# Side-chain changes at the interface of a nanobody with dihydroneopterin aldolase

The starting design is a nanobody (VHH) that lays its framework face and third complementarity-determining region (CDR3) across several strands and adjoining loops of dihydroneopterin aldolase from Sphingomonadales. All structures and binding outcomes described here come from computation, not experiment.

Target sequence: MGEPQYATRVRVRDLPLLADIGINPDEIGRRQPLVISVELLLSADRVDGIAETVDYRRVAQAAEDLALVHIPLIETFAQRLGERCLDFSMVVEARVSVDKPFALTRGLAGVEVVVVRR

Starting nanobody: QVQLVESGGGLVQPGGSLRLSCAASGFTYGNYWDNWVRQPPGKGLEWVSGITSRSGYTTYADSVEGRFTIIRDNDKKMVYLQMTSLKTEDTAVYYCARYDLGRLDRSYLHEGQGTQVTVSS

Modelled complex:
């Protein structure tokens, strides 16, 4: 009686990677840097074994695989990465942040997408 | 607050070499992604190369890979861009820029006036 309840998130923070992204003619066929962060909410109350969690290296690999194809919008990149993260059955919510650090002369352009399992 | 100051630009012929320097001052410890970006005449910013401060992982734009080398010297707080086999298309003002990794209130730092590289026969 009185055992704690847990909410566990697995995180990859600030992953820089090259991606074929953008819709402008001078962007097509040219890789540019993105900075990716992912937070995954797990379904399990308590994590006692590897079957109840996600290897964060597989999350990073999913981002790298997605970067190999041309994707016009960073919104779409974030949506697809979140969908890929929900392929892990123990994940109920994926929060994906994508920054495009050199899109603006000053400031940081980026998106954040939350993908939730129904 | 960190200041980044670029130097080493000049006029070179096609096929020539230059070494650009970026001096960092202020608080220079932490997890950073240091980058060279360039602005060709009449165009917007184009990312050239980056290096991470912890792992030293280097990346290059496709247009410069094999010709440019980014180098970090942590002791001197310097980042360099060694440019070889220069082409007229490399003509631009070159800036160094720092992205502060791992902070919730991330900031992009674009400082100084840059250094002009002109590749002309």
């Amino acid at each position: 009686m009185g055992e704690p309840q847990y909410a566990t998130r697995v995180r990859v923070r600030d992953l820089p990677l090259l991606a074929d992204i953008g819709i402008n003619p001078d962007e097509i066929g040219r890789r540019q840097p993105l900075v990716i962060s992912v937070e995954l909410l797990l379904s399990a109350d308590r994590v006692d074994g590897i079957a109840e969690t996600v290897d964060y290296r597989r999350v990073a690999q999913a981002a790298e695989d997605l970067a190999l194809v041309h994707i016009p919008l960073i919104e779409t990149f974030a949506q697809r990465l979140g969908e890929r993260c929900l392929d892990f059955s123990m994940v109920v919510e994926a929060r994906v942040s994508v920054d495009k650090p050199f899109a603006l002369t000053r400031g940081l352009a980026g998106v954040e997408v939350v993908v939730v399992r129904r | 607050q960190v200041q980044l100051v670029e130097s080493g630009g000049g006029l070179v012929q096609p096929g020539g070499s230059l070494r650009l320097s970026c001096a960092a001052s202020g608080f220079t410890y932490g997890n950073y992604w240091d980058n060279w970006v360039r602005q060709p005449p009449g165009k917007g910013l184009e990312w050239v190369s980056g290096i991470t401060s912890r792992s030293g992982y280097t990346t290059y734009a496709d247009s410069v890979e094999g010709r440019f080398t980014i180098i970090r010297d942590n002791d001197k707080k310097m980042v360099y861009l060694q440019m070889t086999s220069l082409k007229t298309e490399d003509t631009a003002v070159y800036y160094c820029a720092r992205y502060d990794l791992g902070r919730l209130d991330r900031s992009y730092l674009h400082e100084g006036q840059g250094t002009q590289v002109t590749v002309s026969s």

Numbering runs sequentially along each chain and follows no antibody scheme. Target residues are always marked as such, and all others belong to the nanobody.

Target Phe102 is surrounded by the nanobody's Asn35, Val37, Trp47 and Tyr108. Trp33 covers target Pro16, Pro33 and Val35, while Trp47 and Thr59 meet target Leu18. Tyr99 rests against target Val35, Pro101 and Leu108 and hydrogen-bonds to target Asp99. Salt bridges join Arg106 to target Asp14 and Asp99, Glu46 to target Arg30, and Asp62 to target Arg31.

Each mutant is made from, and compared with, the best design so far, called the incumbent.

## CDR3 and the surface around target Phe102

The first mutant combines Tyr99Ser, Gly102Tyr and Tyr108Val, and predicted binding is reduced. The original tyrosines cover nonpolar surface, including target Pro101 and Phe102, and the Gly102 backbone hydrogen-bonds to target Asp14. The mutant cannot be placed reliably, so loss of that cover is only a plausible cause.

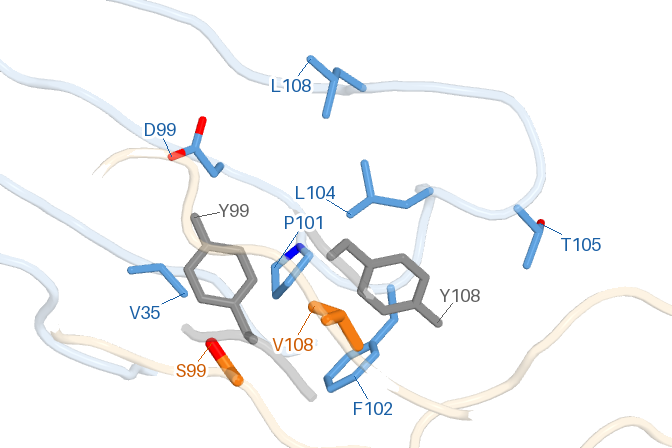
Tyr108Val and Tyr99Ser near target Val35, Asp99, Pro101 and Phe102, with old side chains in gray, new ones in orange and target residues in blue. Dashes in these pictures mark polar contacts in a single prediction; the text counts only contacts that most of the models share.

Gly102Glu, Leu104Trp and Tyr108Met together rank lower. Glutamate could bring a negative charge close to target Asp14, and tryptophan adds bulk where Leu104 only grazes target Arg13. No dependable model of the complex emerges to test either idea.

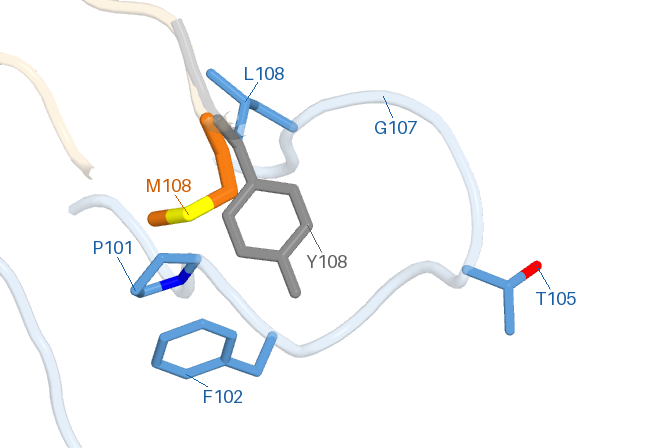
Tyr108Met beside target Pro101, Phe102 and Leu108.

With Tyr99Asp, Arg106Lys and Tyr108Asp, computed binding goes down. The binding geometry is uncertain, but carboxylates seem poor substitutes for rings that lie on hydrophobic residues, especially with target Asp99 nearby.

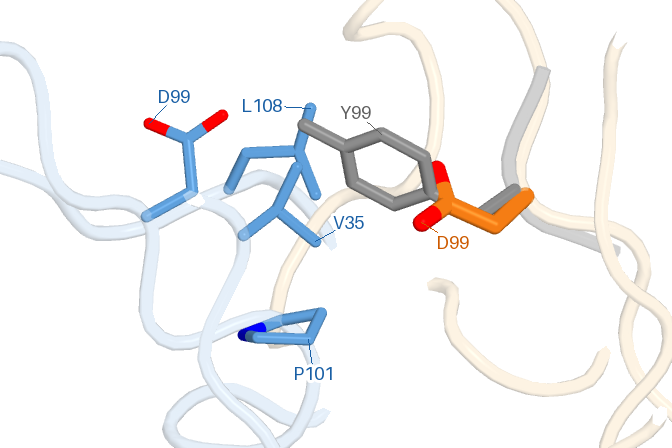
Tyr99Asp, overlaid on the incumbent's pose, with target Val35, Asp99, Pro101 and Leu108.

The mutant carrying Trp33Ser, Ser107Met and Tyr108Leu scores below the incumbent. Ser107 has little contact to lose, whereas serine at 33 probably cannot replace an indole spread over target Pro16, Pro33 and Val35. The new contacts are unresolved.

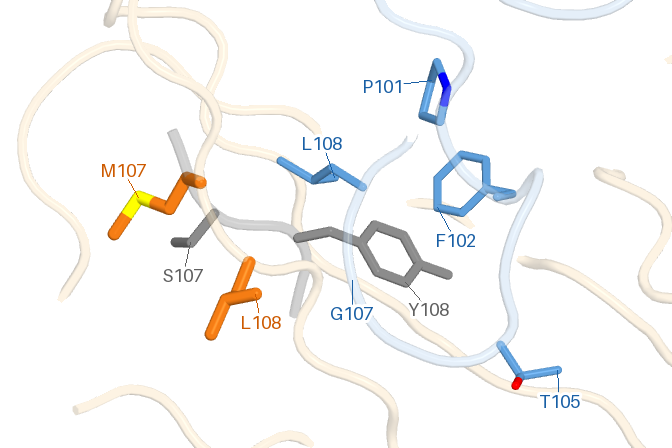
Tyr108Leu and Ser107Met near target Pro101, Phe102, Gly107 and Leu108.

Combining Tyr99Asn, Gly102Arg and Tyr108His is expected to hurt. Both tyrosines give way to smaller, more polar residues, and the glycine bonded to target Asp14 gains a long side chain. Poorer packing or a disturbed loop might explain why no settled placement is found.

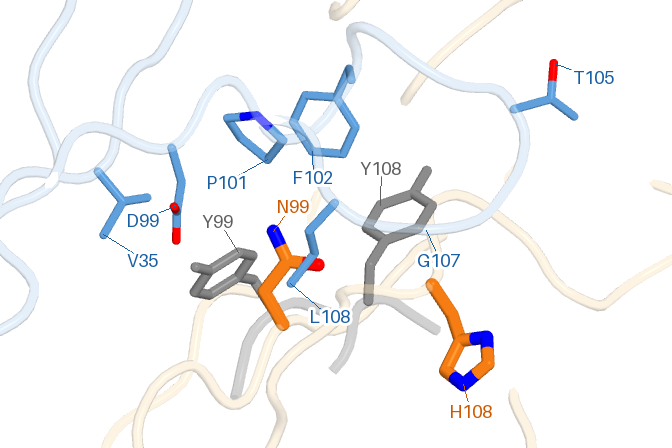
Tyr99Asn and Tyr108His, superposed on the incumbent's pose, with target Val35, Asp99 and Phe102.

Trp33Met, Tyr99Met and Leu104Trp also reduce predicted binding. Methionine is hydrophobic, but it offers neither a flat ring for the patch around target Val35 nor a hydroxyl for target Asp99. Hydrophobicity alone may be insufficient, although the modelled complex is too uncertain to show this.

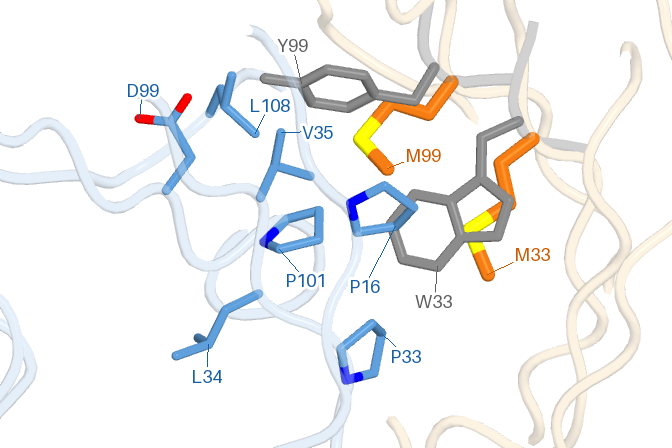
Tyr99Met and Trp33Met with target Pro16, Pro33, Val35 and Asp99.

Asn35Ile, Leu101His and Tyr108Phe give a mutant that ranks lower. In the incumbent, Asn35 and Tyr108 touch target Phe102, and Leu101 lies against target Asp14. With no trustworthy structure for the mutant, the contacts do not identify a cause.

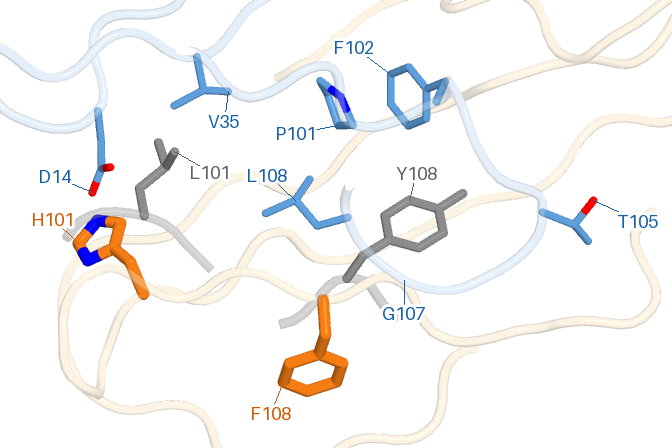
Tyr108Phe and Leu101His with target Asp14, Pro101, Phe102 and Leu108.

After Leu104Ser, Asp105Glu and Tyr108Pro, predicted binding is essentially unchanged, and the starting design remains the incumbent. Position 104 still brushes target Arg13, and position 105 still has no lasting partner. Proline keeps contact with target Leu108 but loses target Phe102, which suggests that an aromatic ring at 108 is dispensable.

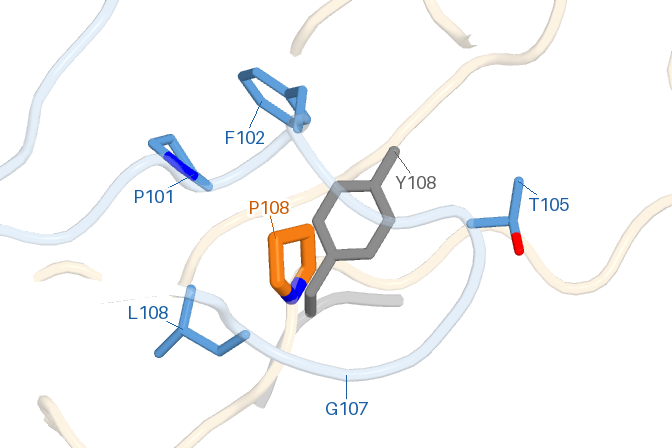
Tyr108Pro beside target Pro101, Phe102 and Leu108.

The mutant with Thr52Val, Arg103Gly and Tyr108Leu ranks higher and becomes the incumbent. The new leucine lies against target Pro101 and Phe102, where tyrosine meets target Phe102 and Leu108. Val52 gains a faint contact with target Pro16, and position 103 gives up one with target Asp14. Leucine may fit this loop well, but it also appears in the lower-ranking Trp33Ser mutant, and the gain belongs to the three changes jointly.

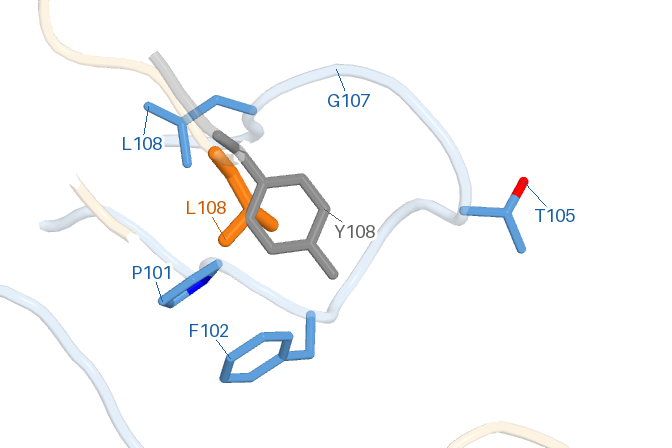
Tyr108Leu with target Pro101, Phe102, Thr105 and Leu108.

## The strand face around target Asp14 and Pro16

Trp33Phe, Tyr99His and Arg106Tyr send computed binding sharply down. The rings at 33 and 99 shrink, and tyrosine cannot reproduce the salt bridge from Arg106 to target Asp14. The mutant has no reliable docked position, so aromatic character by itself appears not to preserve this interface.

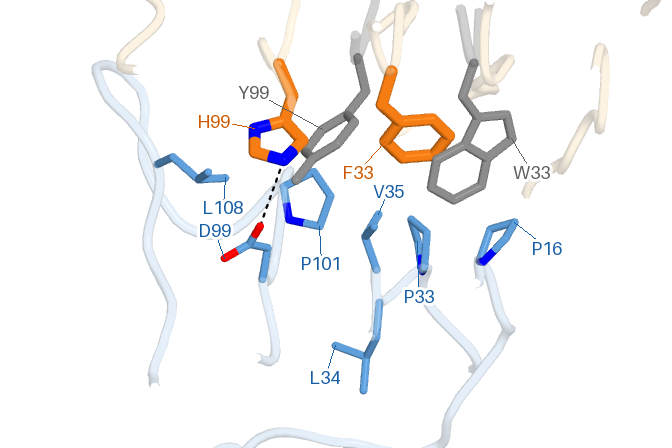
Trp33Phe and Tyr99His with target Pro16, Pro33, Val35 and Asp99.

A mutant bearing Trp33Tyr, Asn35Asp and Leu101Gly scores far below the incumbent. Its placement is unresolved, but aspartate would put a charge where neutral Asn35 meets target Phe102. The smaller ring at 33 and a more flexible loop at 101 could add to the cost.

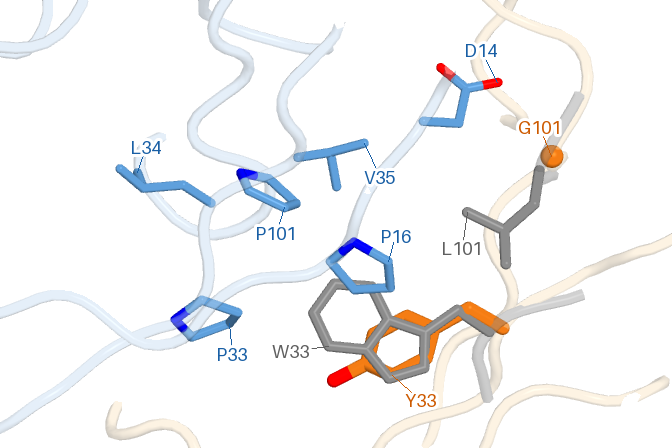
Trp33Tyr and Leu101Gly, overlaid on the incumbent's pose, with target Asp14, Pro16, Pro33 and Val35.

Asn35Asp, Leu101Asn and Arg106Lys are expected to hurt severely. Trp33 is intact this time, yet no convincing complex forms in the model. Burying aspartate beside target Phe102 is again a possible cause, as is lysine's narrower hydrogen-bonding reach toward target Asp14.

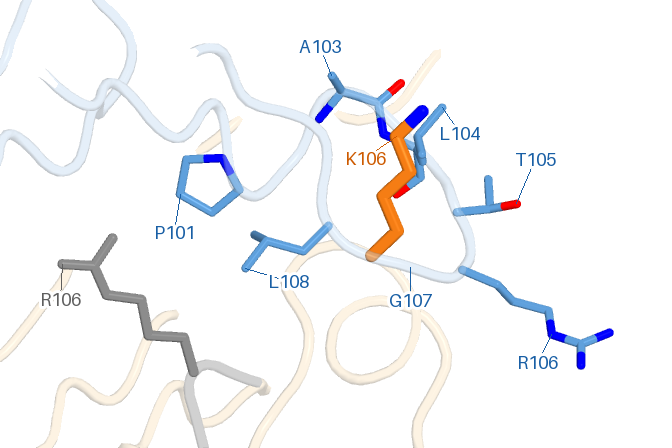
Arg106Lys, superposed on the incumbent's pose, with target Pro101 and the target stretch from Ala103 to Leu108.

With Arg54Lys, Tyr57Trp and Leu109Asn, predicted binding is greatly improved, and all three are carried forward. Trp57 reaches target Pro16, whereas Tyr57 has no stable contact. Elsewhere, Trp33 extends onto target Leu18, and the Tyr60 backbone gains a hydrogen bond to target Arg31. Positions 54 and 109 hold no persistent contact before or after, so the larger indole is the likeliest contributor, though it is not tested alone.

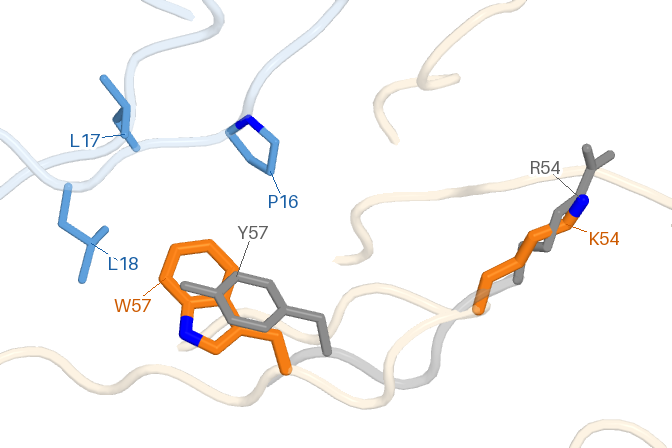
Tyr57Trp and Arg54Lys with target Pro16, Leu17 and Leu18.

Against this new incumbent, Tyr99Val, Gly103Tyr and Arg106Asp rank lower. Valine touches target Pro101 and Phe102 but gives up target Val35 and Leu108 and the hydrogen bond to target Asp99. Arg106, despite lying near target Arg13, pairs with target Asp14; aspartate instead faces the like charges of target Asp14 and Asp99 and is probably repelled. Tyr103 only skims the surface, and His110 loses contact with target Thr105.

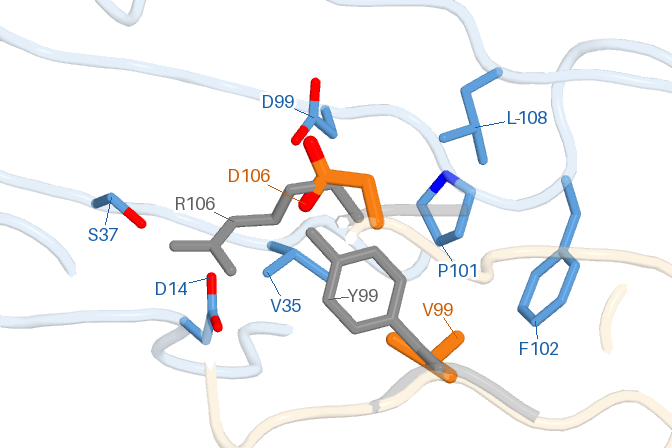
Tyr99Val and Arg106Asp with target Asp14, Val35, Asp99 and Phe102.

Computed binding falls steeply with Trp33Val, Arg106Val and Leu108Val. The mutant's contacts cannot be assigned with confidence. Valine is presumably too short to span target Pro16, Leu18, Pro33 and Val35 as Trp33 does, and it has no charge to offer target Asp14.

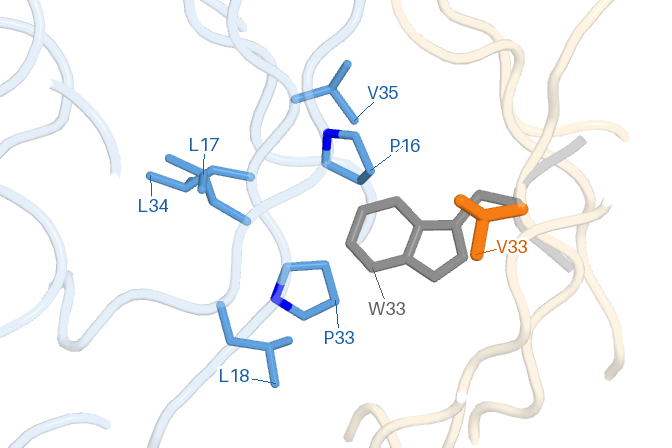
Trp33Val, overlaid on the incumbent's pose, with target Pro16, Leu18, Pro33 and Val35.

## The target loop from Pro101 to Leu108

Asn35Met, Asp100Lys and Leu108Tyr leave predicted binding about the same and are not kept. Met35 adds target Pro33 to its contact with target Phe102, and the restored tyrosine adds target Leu108. Meanwhile Leu45 and His110 both lose target Thr105, so gains and losses may cancel. Position 100 stays in marginal contact with target Asp14 despite the charge reversal.

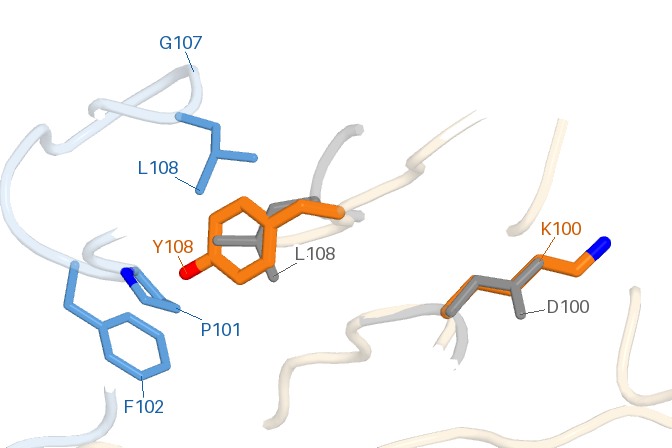
Leu108Tyr and Asp100Lys with target Pro101, Phe102, Gly107 and Leu108.

The mutant with Asp100Asn, Leu104Ser and His110Leu scores above the incumbent and replaces it. His110 lies on target Thr105, whereas Leu110 joins the nonpolar group around target Phe102. Asn100 still grazes target Asp14, now without a like charge, and Ser104 loses a slight contact with target Arg13. Fuller enclosure of the phenyl ring and reduced repulsion are both reasonable explanations.

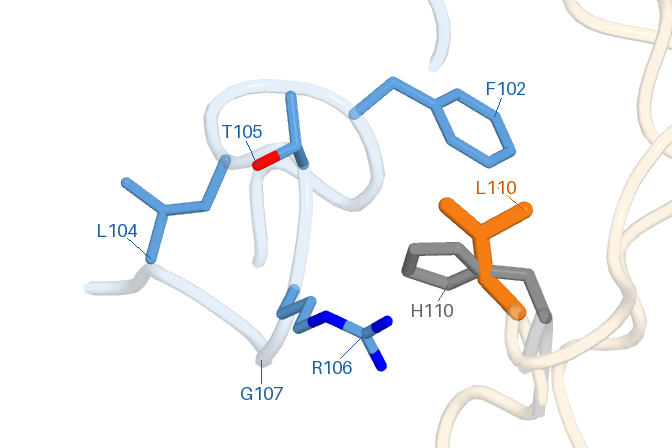
His110Leu beside target Phe102, Leu104 and Thr105.

Asn35Val, Tyr99Phe and Gly103Tyr strongly reduce predicted binding. Phe99 keeps target Val35, Pro101 and Leu108 but, lacking the hydroxyl, loses target Asp99. Val35 still meets target Phe102, and Tyr103 hardly reaches target Asp14. New backbone hydrogen bonds link Leu108 to target Gly107 and Leu110 to target Thr105, but Trp33 leaves target Leu18, Tyr60 leaves target Arg31, and Ala97 leaves target Phe102. The hydroxyl may help hold the interface in register, though the accompanying changes could also cause the shift.

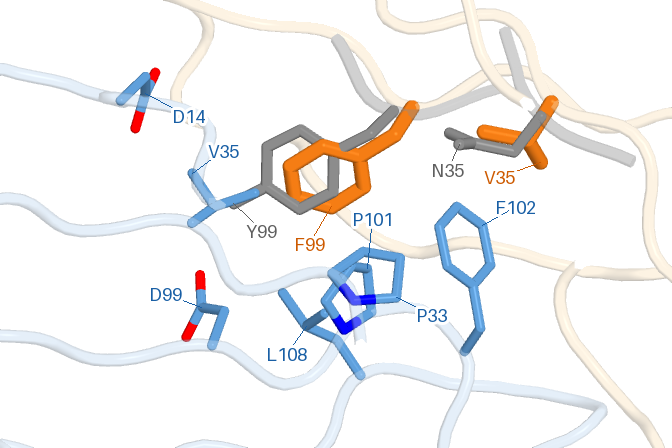
Tyr99Phe and Asn35Val with target Pro33, Val35, Asp99 and Phe102.

## The interface as a whole

The best design carries Thr52Val, Arg54Lys, Tyr57Trp, Asp100Asn, Arg103Gly, Leu104Ser, Tyr108Leu, Leu109Asn and His110Leu. It ranks far higher than the starting nanobody, and its interface is predicted with confidence.

Final nanobody: QVQLVESGGGLVQPGGSLRLSCAASGFTYGNYWDNWVRQPPGKGLEWVSGIVSKSGWTTYADSVEGRFTIIRDNDKKMVYLQMTSLKTEDTAVYYCARYNLGGSDRSLNLEGQGTQVTVSS

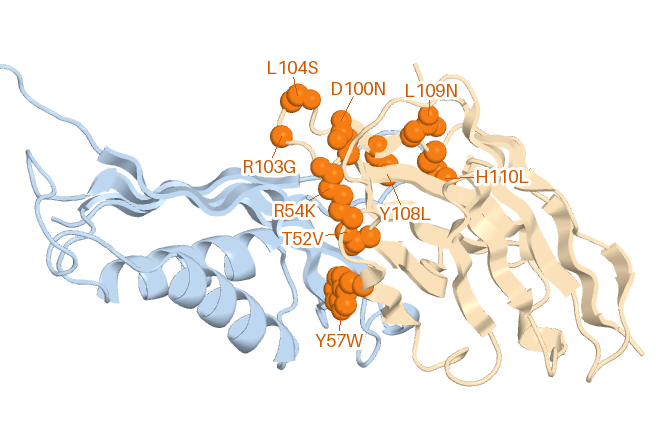
The final complex, with the target in pale blue, the nanobody in pale orange and side chains that differ from the start as orange spheres.

The predictions favor broad aromatic side chains over the target's nonpolar strand face: Trp33 across target Pro16, Leu18, Pro33 and Val35, flanked by the nanobody's Trp47 and Trp57. Around target Phe102 they favor an uncharged, largely hydrophobic enclosure, which the nanobody supplies through Asn35, Val37, Leu45, Trp47, Ala97, Leu108 and Leu110. Position 108 has some latitude, since leucine, tyrosine and proline each appear in mutants that at least match their incumbent.

The favored polar partners are Tyr99, whose hydroxyl reaches target Asp99, and Arg106, which pairs with target Asp14 and hydrogen-bonds to target Ser37. Glu46 and Asp62 keep their salt bridges to target Arg30 and Arg31 but are never varied.

Every mutant that replaces Trp33, Tyr99 or Arg106 ranks lower, even when the substitute is similar, as does every mutant that alters Leu101 or Gly102 or puts tyrosine at 103. Because the changes come in groups, these patterns do not isolate individual effects. Taken together, the predictions favor keeping that core, avoiding carboxylates beside target Phe102, Asp14 and Asp99, and adding nonpolar contact at the margins, at nanobody positions such as 57 and 110.